# Shaping an antibody against a holin loop

A threonine, offering both a hydroxyl and a methyl group, lies in a loop between two helices at the heart of this binding site. The target is a holin from Bacillota, possibly just one domain of it, and the binder is an antibody Fv. All structures and binding effects here are computed, and none is measured.

Target sequence: MDKEYWKRWIRAAGIRAIKTMAQTAVAAIGTTAVISGVDWALVGSTAALAGIMSLLTSIAGLPELKV

Starting antibody: VH: QVQLQQSGSELVRPGASVKLSCKASGYTSNTREFHWVKQRPGQGLEWIGTINVVTLKAYYDEKFKNKATLTVDTSSSTAFMQLSSLTSEDSAVYFCTRGDYDYDTGKTTHYWGQGTLVTVSA VL: QAVVTQESALTTSPGETVTLTCRSSTGAVTTDHHVNWVQEKPDHFFTGLIGDTSHRLPGVPARFSGSLIGHKAALTITGAQTEDESVYFCALGYNHHYVFGGGTKLTVL

In silico complex, binder last:
Amino acid sequence: MDKEYWKRWIRAAGIRAIKTMAQTAVAAIGTTAVISGVDWALVGSTAALAGIMSLLTSIAGLPELKV
Amino acid sequence: QVQLQQSGSELVRPGASVKLSCKASGYTSNTREFHWVKQRPGQGLEWIGTINVVTLKAYYDEKFKNKATLTVDTSSSTAFMQLSSLTSEDSAVYFCTRGDYDYDTGKTTHYWGQGTLVTVSA
Amino acid sequence: QAVVTQESALTTSPGETVTLTCRSSTGAVTTDHHVNWVQEKPDHFFTGLIGDTSHRLPGVPARFSGSLIGHKAALTITGAQTEDESVYFCALGYNHHYVFGGGTKLTVL
């Protein structure tokens, strides 16, 4: 795989992870939260785990042609 | 069609506990929270509590925090409410609602279950 | 510990416009209160009408609209119909907590 393939892959996987983290954070914050009432540690850890899982899923989807 | 299905009516003795269920159906990927609501005969509505399905954190009205316990089984999209130390004051119809988040509008809408009658009788 | 107040009863006629209001004891009702309007039909049948102040739920007739008016939440029925005779509840949500109003009985004669 050449350098341009890996640049595109990293960009796509990174964008996917960021989108997943954002969606998870919205869900974790809840409907009626105010800024002072948000448990930011819980939101952050939940979103971070979701981002990590997105990246791991992307890695698992790599083609096996590298063998 | 049916968006929420609650468990059937309960007849229980004072001092016992009961666990009510509320199963969300249809497209559930945007469901972010469940609420529980109490309605005594001839009376208005009381909010009991809310549980976030992502964090599993529950929030309770002060009146119910020693009475109700909210949980969710995320794999089955089913919310539960356990009511403990039942008294005649706990006889009511209990509703669950599901809060669905719409990413296009940034708004949450709520769908109501059919209610579960709990009767506490000696 | 907010108290949410609604009119106890209102009477209207078919084709008229009627507005139900929802007031908070703690101050003005804003978009941060994420107002919901719910209709109770006979036999404890509840149907959501309006979420998040003004968002009409799928399948709700266009004659129903939600807004904020004069520091209160408002549910407006433009061209009331006889089947709109019901009890209507508002709910205010703030910082993970919700409070219901006492409900407004709408009579359509």

Residues are numbered sequentially along each chain. That threonine is the target's T31, and the site stretches from Q23 to T46. Each candidate is made from the best design so far and compared with it.

## Light-chain Y94->H

Light-chain Y94, in CDR-L3, rests against the target's V34. What happens with a smaller, more polar ring? Predicted affinity stays about level, and tyrosine is kept. Histidine still meets V34, which suggests that either ring can cover this valine.

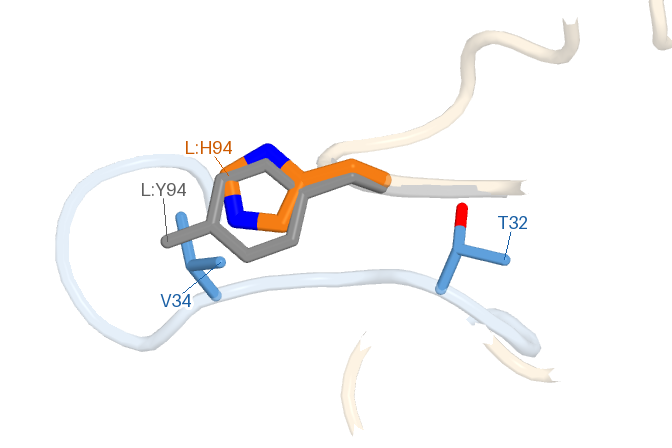
Light-chain Y94->H beside target T32 and V34, with the old side chain gray, the new one orange and the target's residues blue. The close-ups each come from a single predicted structure, whose polar contacts are dashed; the description keeps to bonds found in a majority of the models.

## Light-chain G93->D

Light-chain G93 only grazes the target's T32. How does aspartate fare there? The candidate is expected to be a weaker binder and is set aside. Its pose is too uncertain to read contacts from, but a charged side chain may be hard to accommodate where glycine has none.

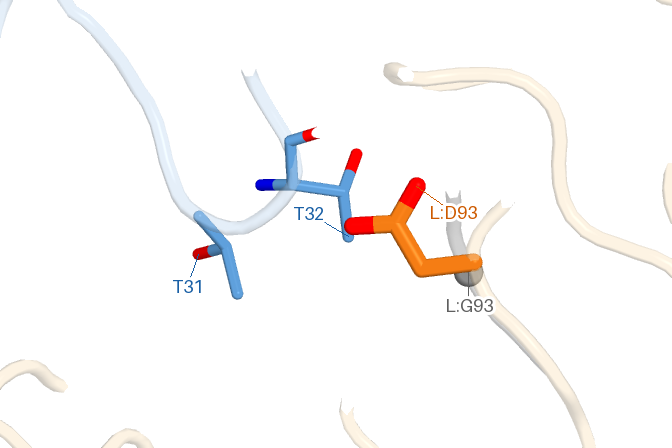
Light-chain G93->D near target T31 and T32, with the variant laid onto the earlier design's pose.

## Heavy-chain Y101->V + T108->Q

In CDR-H3, heavy-chain Y101 leans on the target's V26, while T108 touches and hydrogen-bonds to T31. What follows from shrinking the first and lengthening the second? Predicted affinity hardly moves, so neither change is kept. Valine makes no lasting target contact, while glutamine preserves both interactions with T31. The V26 contact may be dispensable, though the two changes could also offset each other.

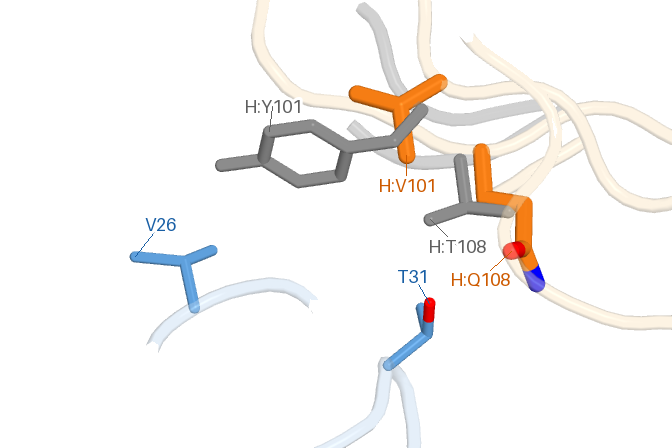
Heavy-chain Y101->V + T108->Q with target V26 and T31.

## Light-chain Y94->F

Does light-chain Y94, lying against the target's V34, need its hydroxyl? With phenylalanine, predicted affinity is much the same, and tyrosine stays. The hydroxyl seems to add little, but this candidate cannot be placed reliably on the target, so that reading is tentative.

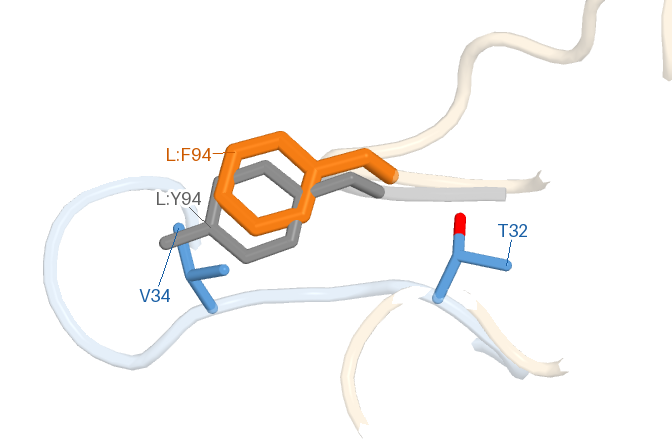
Light-chain Y94->F near target T32 and V34.

## Heavy-chain R32->I

Heavy-chain R32, in CDR-H1, touches the target's A27. What does a branched hydrocarbon do in place of this long, charged side chain? Predicted affinity rises, and the candidate becomes the best design so far.

Isoleucine contacts G30 and T31 as well as A27. A compact nonpolar group probably suits this uncharged surface, where arginine has no acidic partner. Elsewhere, heavy-chain V54 reaches T46 and light-chain Y98 gains a hydrogen bond to T31. Heavy-chain K57 loses its salt bridge with D39, and light-chain H96 its bond to the G37 backbone.

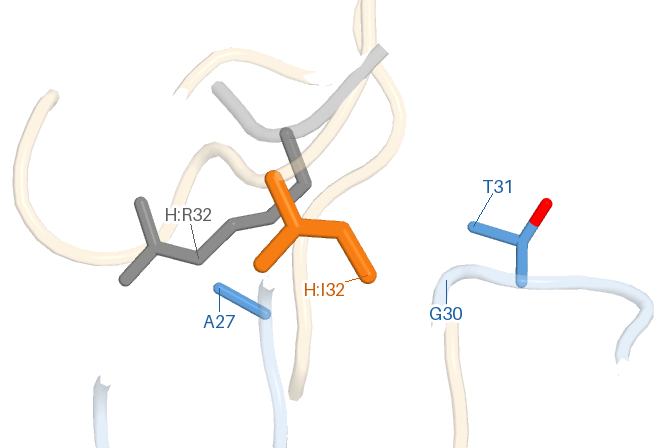
Heavy-chain R32->I with target A27, G30 and T31.

## Heavy-chain N52->Y + light-chain G93->I

Heavy-chain N52, in CDR-H2, hydrogen-bonds to the backbone of the target's A27, and light-chain G93 brushes T32. What if both grow larger? Predicted affinity falls, and the pair is dropped. No dependable pose emerges. Crowding is plausible, but the loss cannot be assigned to either change alone.

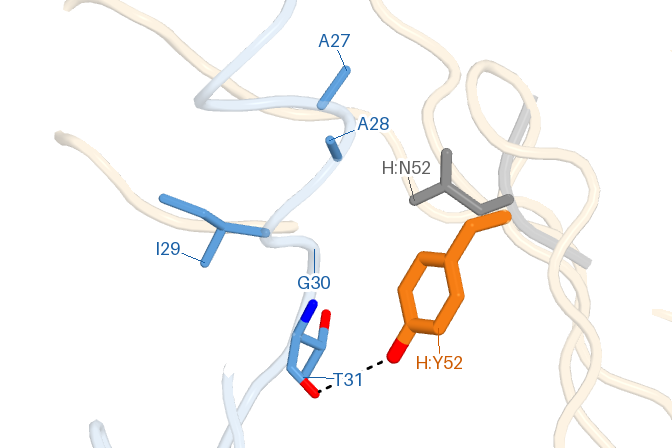
Heavy-chain N52->Y with target A27, A28, I29, G30 and T31.

## Light-chain Y98->L

Light-chain Y98 hydrogen-bonds to the target's T31 and sits against T32. How does leucine compare? The candidate is expected to bind about as well, and tyrosine remains.

Leucine keeps the T32 contact but has no hydroxyl for T31. Light-chain H34 gains a bond to the A33 backbone and light-chain N95 meets G37, while light-chain Y94 leaves V34. These shifts may make up for the missing hydrogen bond.

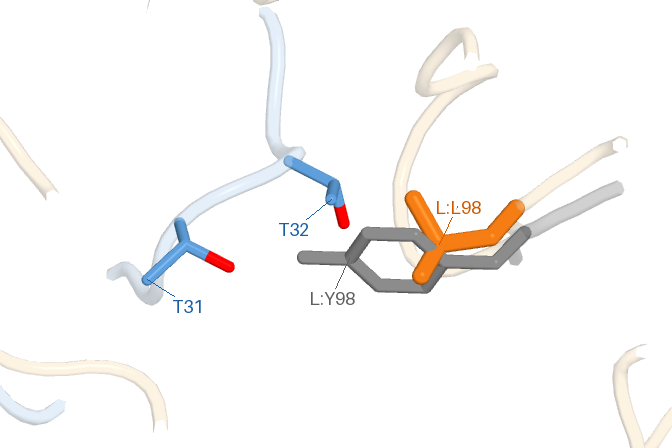
Light-chain Y98->L with target T31 and T32.

## Light-chain H34->M

In CDR-L1, light-chain H34 bonds to the backbone of the target's T31 and touches T32. What does a flexible, nonpolar methionine do here? Predicted affinity is essentially unchanged, so histidine stays.

Methionine lies against both threonines without the hydrogen bond. Heavy-chain N52 gains a bond to the A28 backbone, and light-chain H96 regains its bond to G37. Together these contacts may balance the loss.

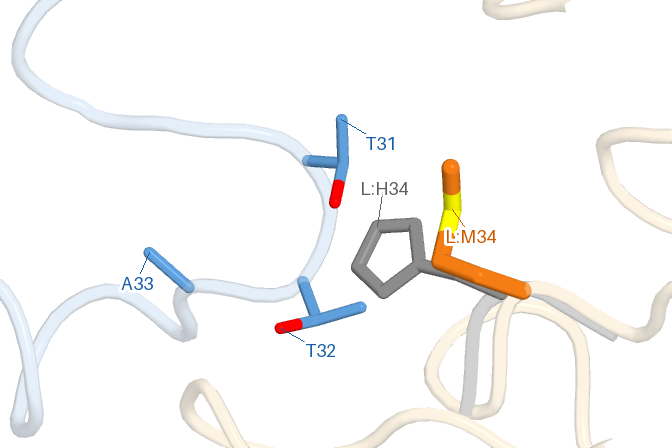
Light-chain H34->M with target T31, T32 and A33.

## Heavy-chain N52->L

Leucine is close to asparagine in size but cannot make the side-chain hydrogen bond from heavy-chain N52 to the target's A27 backbone. How does the exchange turn out? This candidate is expected to be a stronger binder, and leucine is carried forward.

It settles against G30, whose lack of a side chain leaves an exposed surface. Covering that surface with a medium-sized nonpolar group may be worth more than the lost bond. Heavy-chain T108 also gains a hydrogen bond to T31, while heavy-chain I32 withdraws from G30 and T31, and heavy-chain E33 loses its packing against T31.

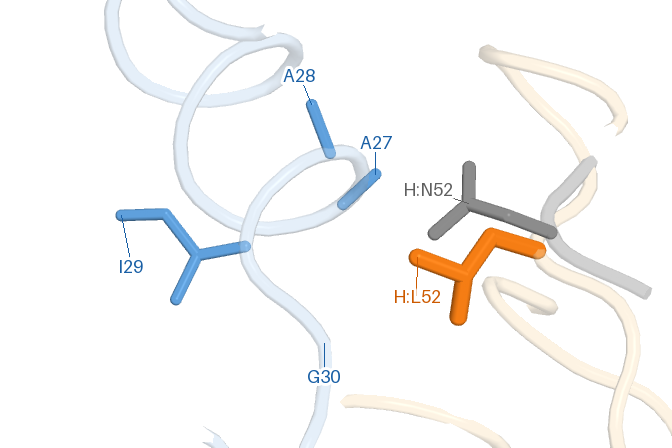
Heavy-chain N52->L with target A27, A28, I29 and G30.

## Light-chain G93->Y

What happens when light-chain G93, at the very edge of the target's T32, becomes an aromatic residue? Predicted affinity falls sharply, and glycine is retained. Again the pose is unresolved. Aspartate, tyrosine and the pair containing isoleucine all fare worse, suggesting that this position has little room for a side chain or needs glycine's backbone freedom.

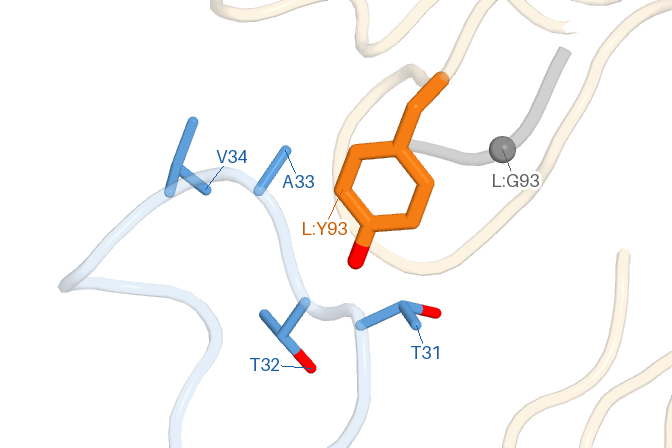
Light-chain G93->Y near target T31, T32, A33 and V34.

## Light-chain H96->Y

Light-chain H96 touches the target's A33 and bonds to T32 through its own backbone. What comes of a longer ring tipped with a hydroxyl? Predicted affinity rises, making this the best design so far.

Tyrosine keeps both interactions and adds a hydrogen bond to the I29 backbone, probably because it reaches farther than histidine. Around T31, heavy-chain E33 recovers its packing and light-chain Y98 forms a hydrogen bond, while heavy-chain T108 loses its own.

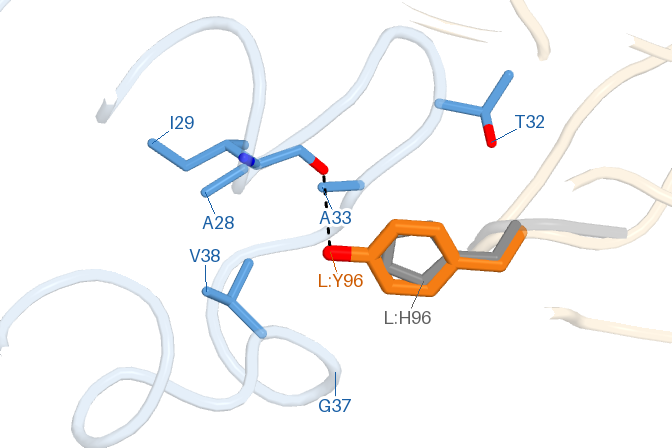
Light-chain H96->Y with target A28, I29, T32, A33, G37 and V38.

## Light-chain H34->T

Light-chain H34 now touches the target's T31 and T32 and bonds to the T31 backbone. How does a small polar residue compare? Predicted affinity holds steady, and the change is not adopted. Threonine keeps the hydrogen bond but gives up the packing, the reverse of methionine. Either kind of contact appears sufficient here.

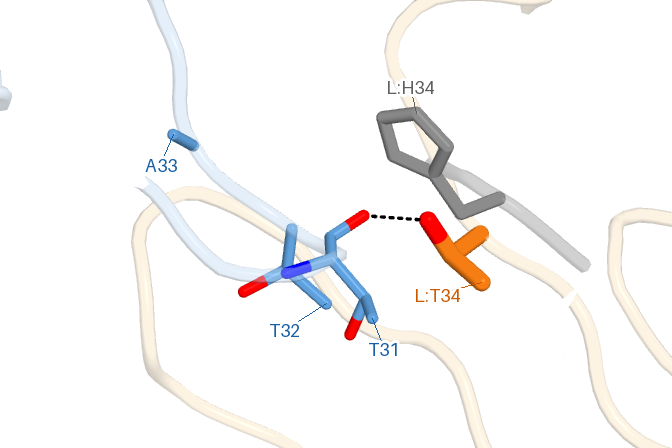
Light-chain H34->T with target T31, T32 and A33.

## Light-chain Y94->E

What if glutamate replaces the light-chain Y94 ring that covers the target's V34? The result is expected to be a weaker binder, so tyrosine stays. Glutamate only skims T32 and V34. Since histidine and phenylalanine are tolerated, the likely problem is trading a ring for a negative charge beside a hydrophobic valine.

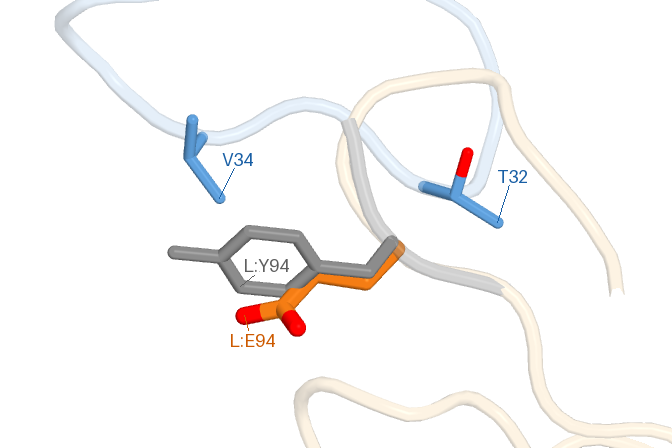
Light-chain Y94->E with target T32 and V34.

## Heavy-chain I32->E

Heavy-chain I32 currently nestles against the target's A27 and T31. How does an acidic side chain do there? Predicted affinity falls, and isoleucine is kept. Glutamate finds no consistent contact with the target. Isoleucine outperforms both arginine and glutamate, so this patch seems to prefer a nonpolar group to either charge.

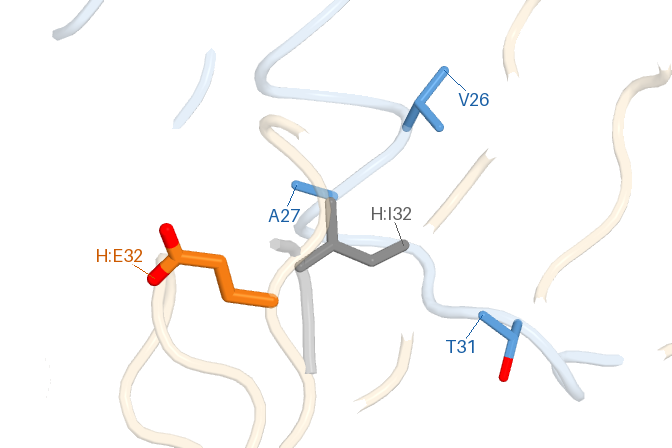
Heavy-chain I32->E with target V26, A27 and T31.

## Heavy-chain V54->A + G99->V

Heavy-chain V54 touches the target's A27 and A28, while heavy-chain G99, in CDR-H3, has no regular target contact. What results from trimming one and enlarging the other? The candidate is expected to be a stronger binder, and both changes are carried forward.

Alanine still meets A27 and A28, and valine just reaches T31. These small differences do not explain the gain. A closer fit against the helix or a stiffer CDR-H3 is possible, but neither change is tested alone.

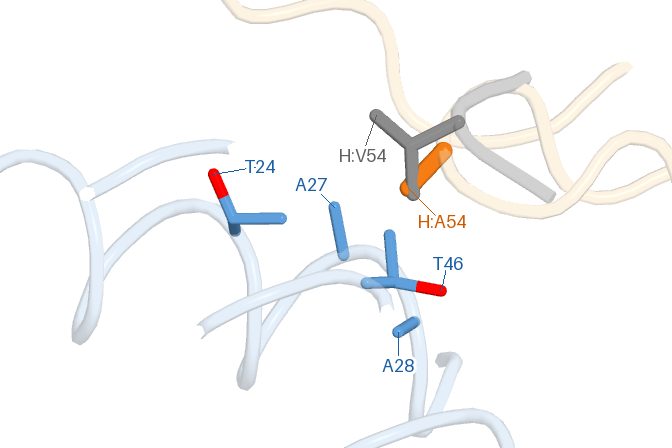
Heavy-chain V54->A with target T24, A27, A28 and T46.

## The resulting design

The best design overall combines heavy-chain R32->I + N52->L + V54->A + G99->V with light-chain H96->Y. It is expected to be a much stronger binder than the starting antibody, although its modelled interface is only moderately certain.

Final antibody: VH: QVQLQQSGSELVRPGASVKLSCKASGYTSNTIEFHWVKQRPGQGLEWIGTILVATLKAYYDEKFKNKATLTVDTSSSTAFMQLSSLTSEDSAVYFCTRVDYDYDTGKTTHYWGQGTLVTVSA VL: QAVVTQESALTTSPGETVTLTCRSSTGAVTTDHHVNWVQEKPDHFFTGLIGDTSHRLPGVPARFSGSLIGHKAALTITGAQTEDESVYFCALGYNYHYVFGGGTKLTVL

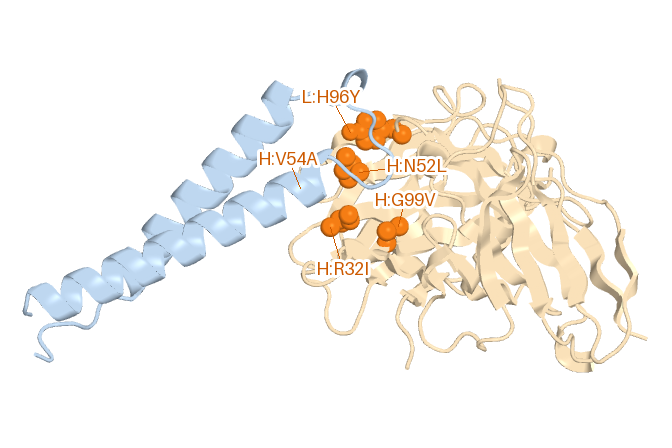
The whole final complex, with the target pale blue, the binder pale orange and the side chains that differ from the start as orange spheres.

## What this target wants

The predictions favor nonpolar side chains of modest size over the target's A27, A28 and G30: isoleucine at heavy-chain 32 and leucine at 52. Alanine at heavy-chain 54 and valine at 99 are supported only as a pair.

The target's loop takes hydrogen bonds. In the final model, heavy-chain E33 and light-chain H34 and Y98 engage T31, while the backbones of light-chain N95 and Y96 hold T32. Tyrosine is favored at light-chain 96, where it reaches the I29 backbone. Light-chain 34 and 98 tolerate the substitutions tried, and a ring at light-chain 94 suits V34.

Around this core, heavy-chain Y101 and Y103 cover V26 and Q23, T55 meets A28, L42 and T46, and K57 again pairs with D39. None of these heavy-chain residues is changed on its own, so their individual worth is unknown.

The predictions argue against charge at heavy-chain 32, glutamate at light-chain 94, and replacing light-chain G93, especially with a large ring.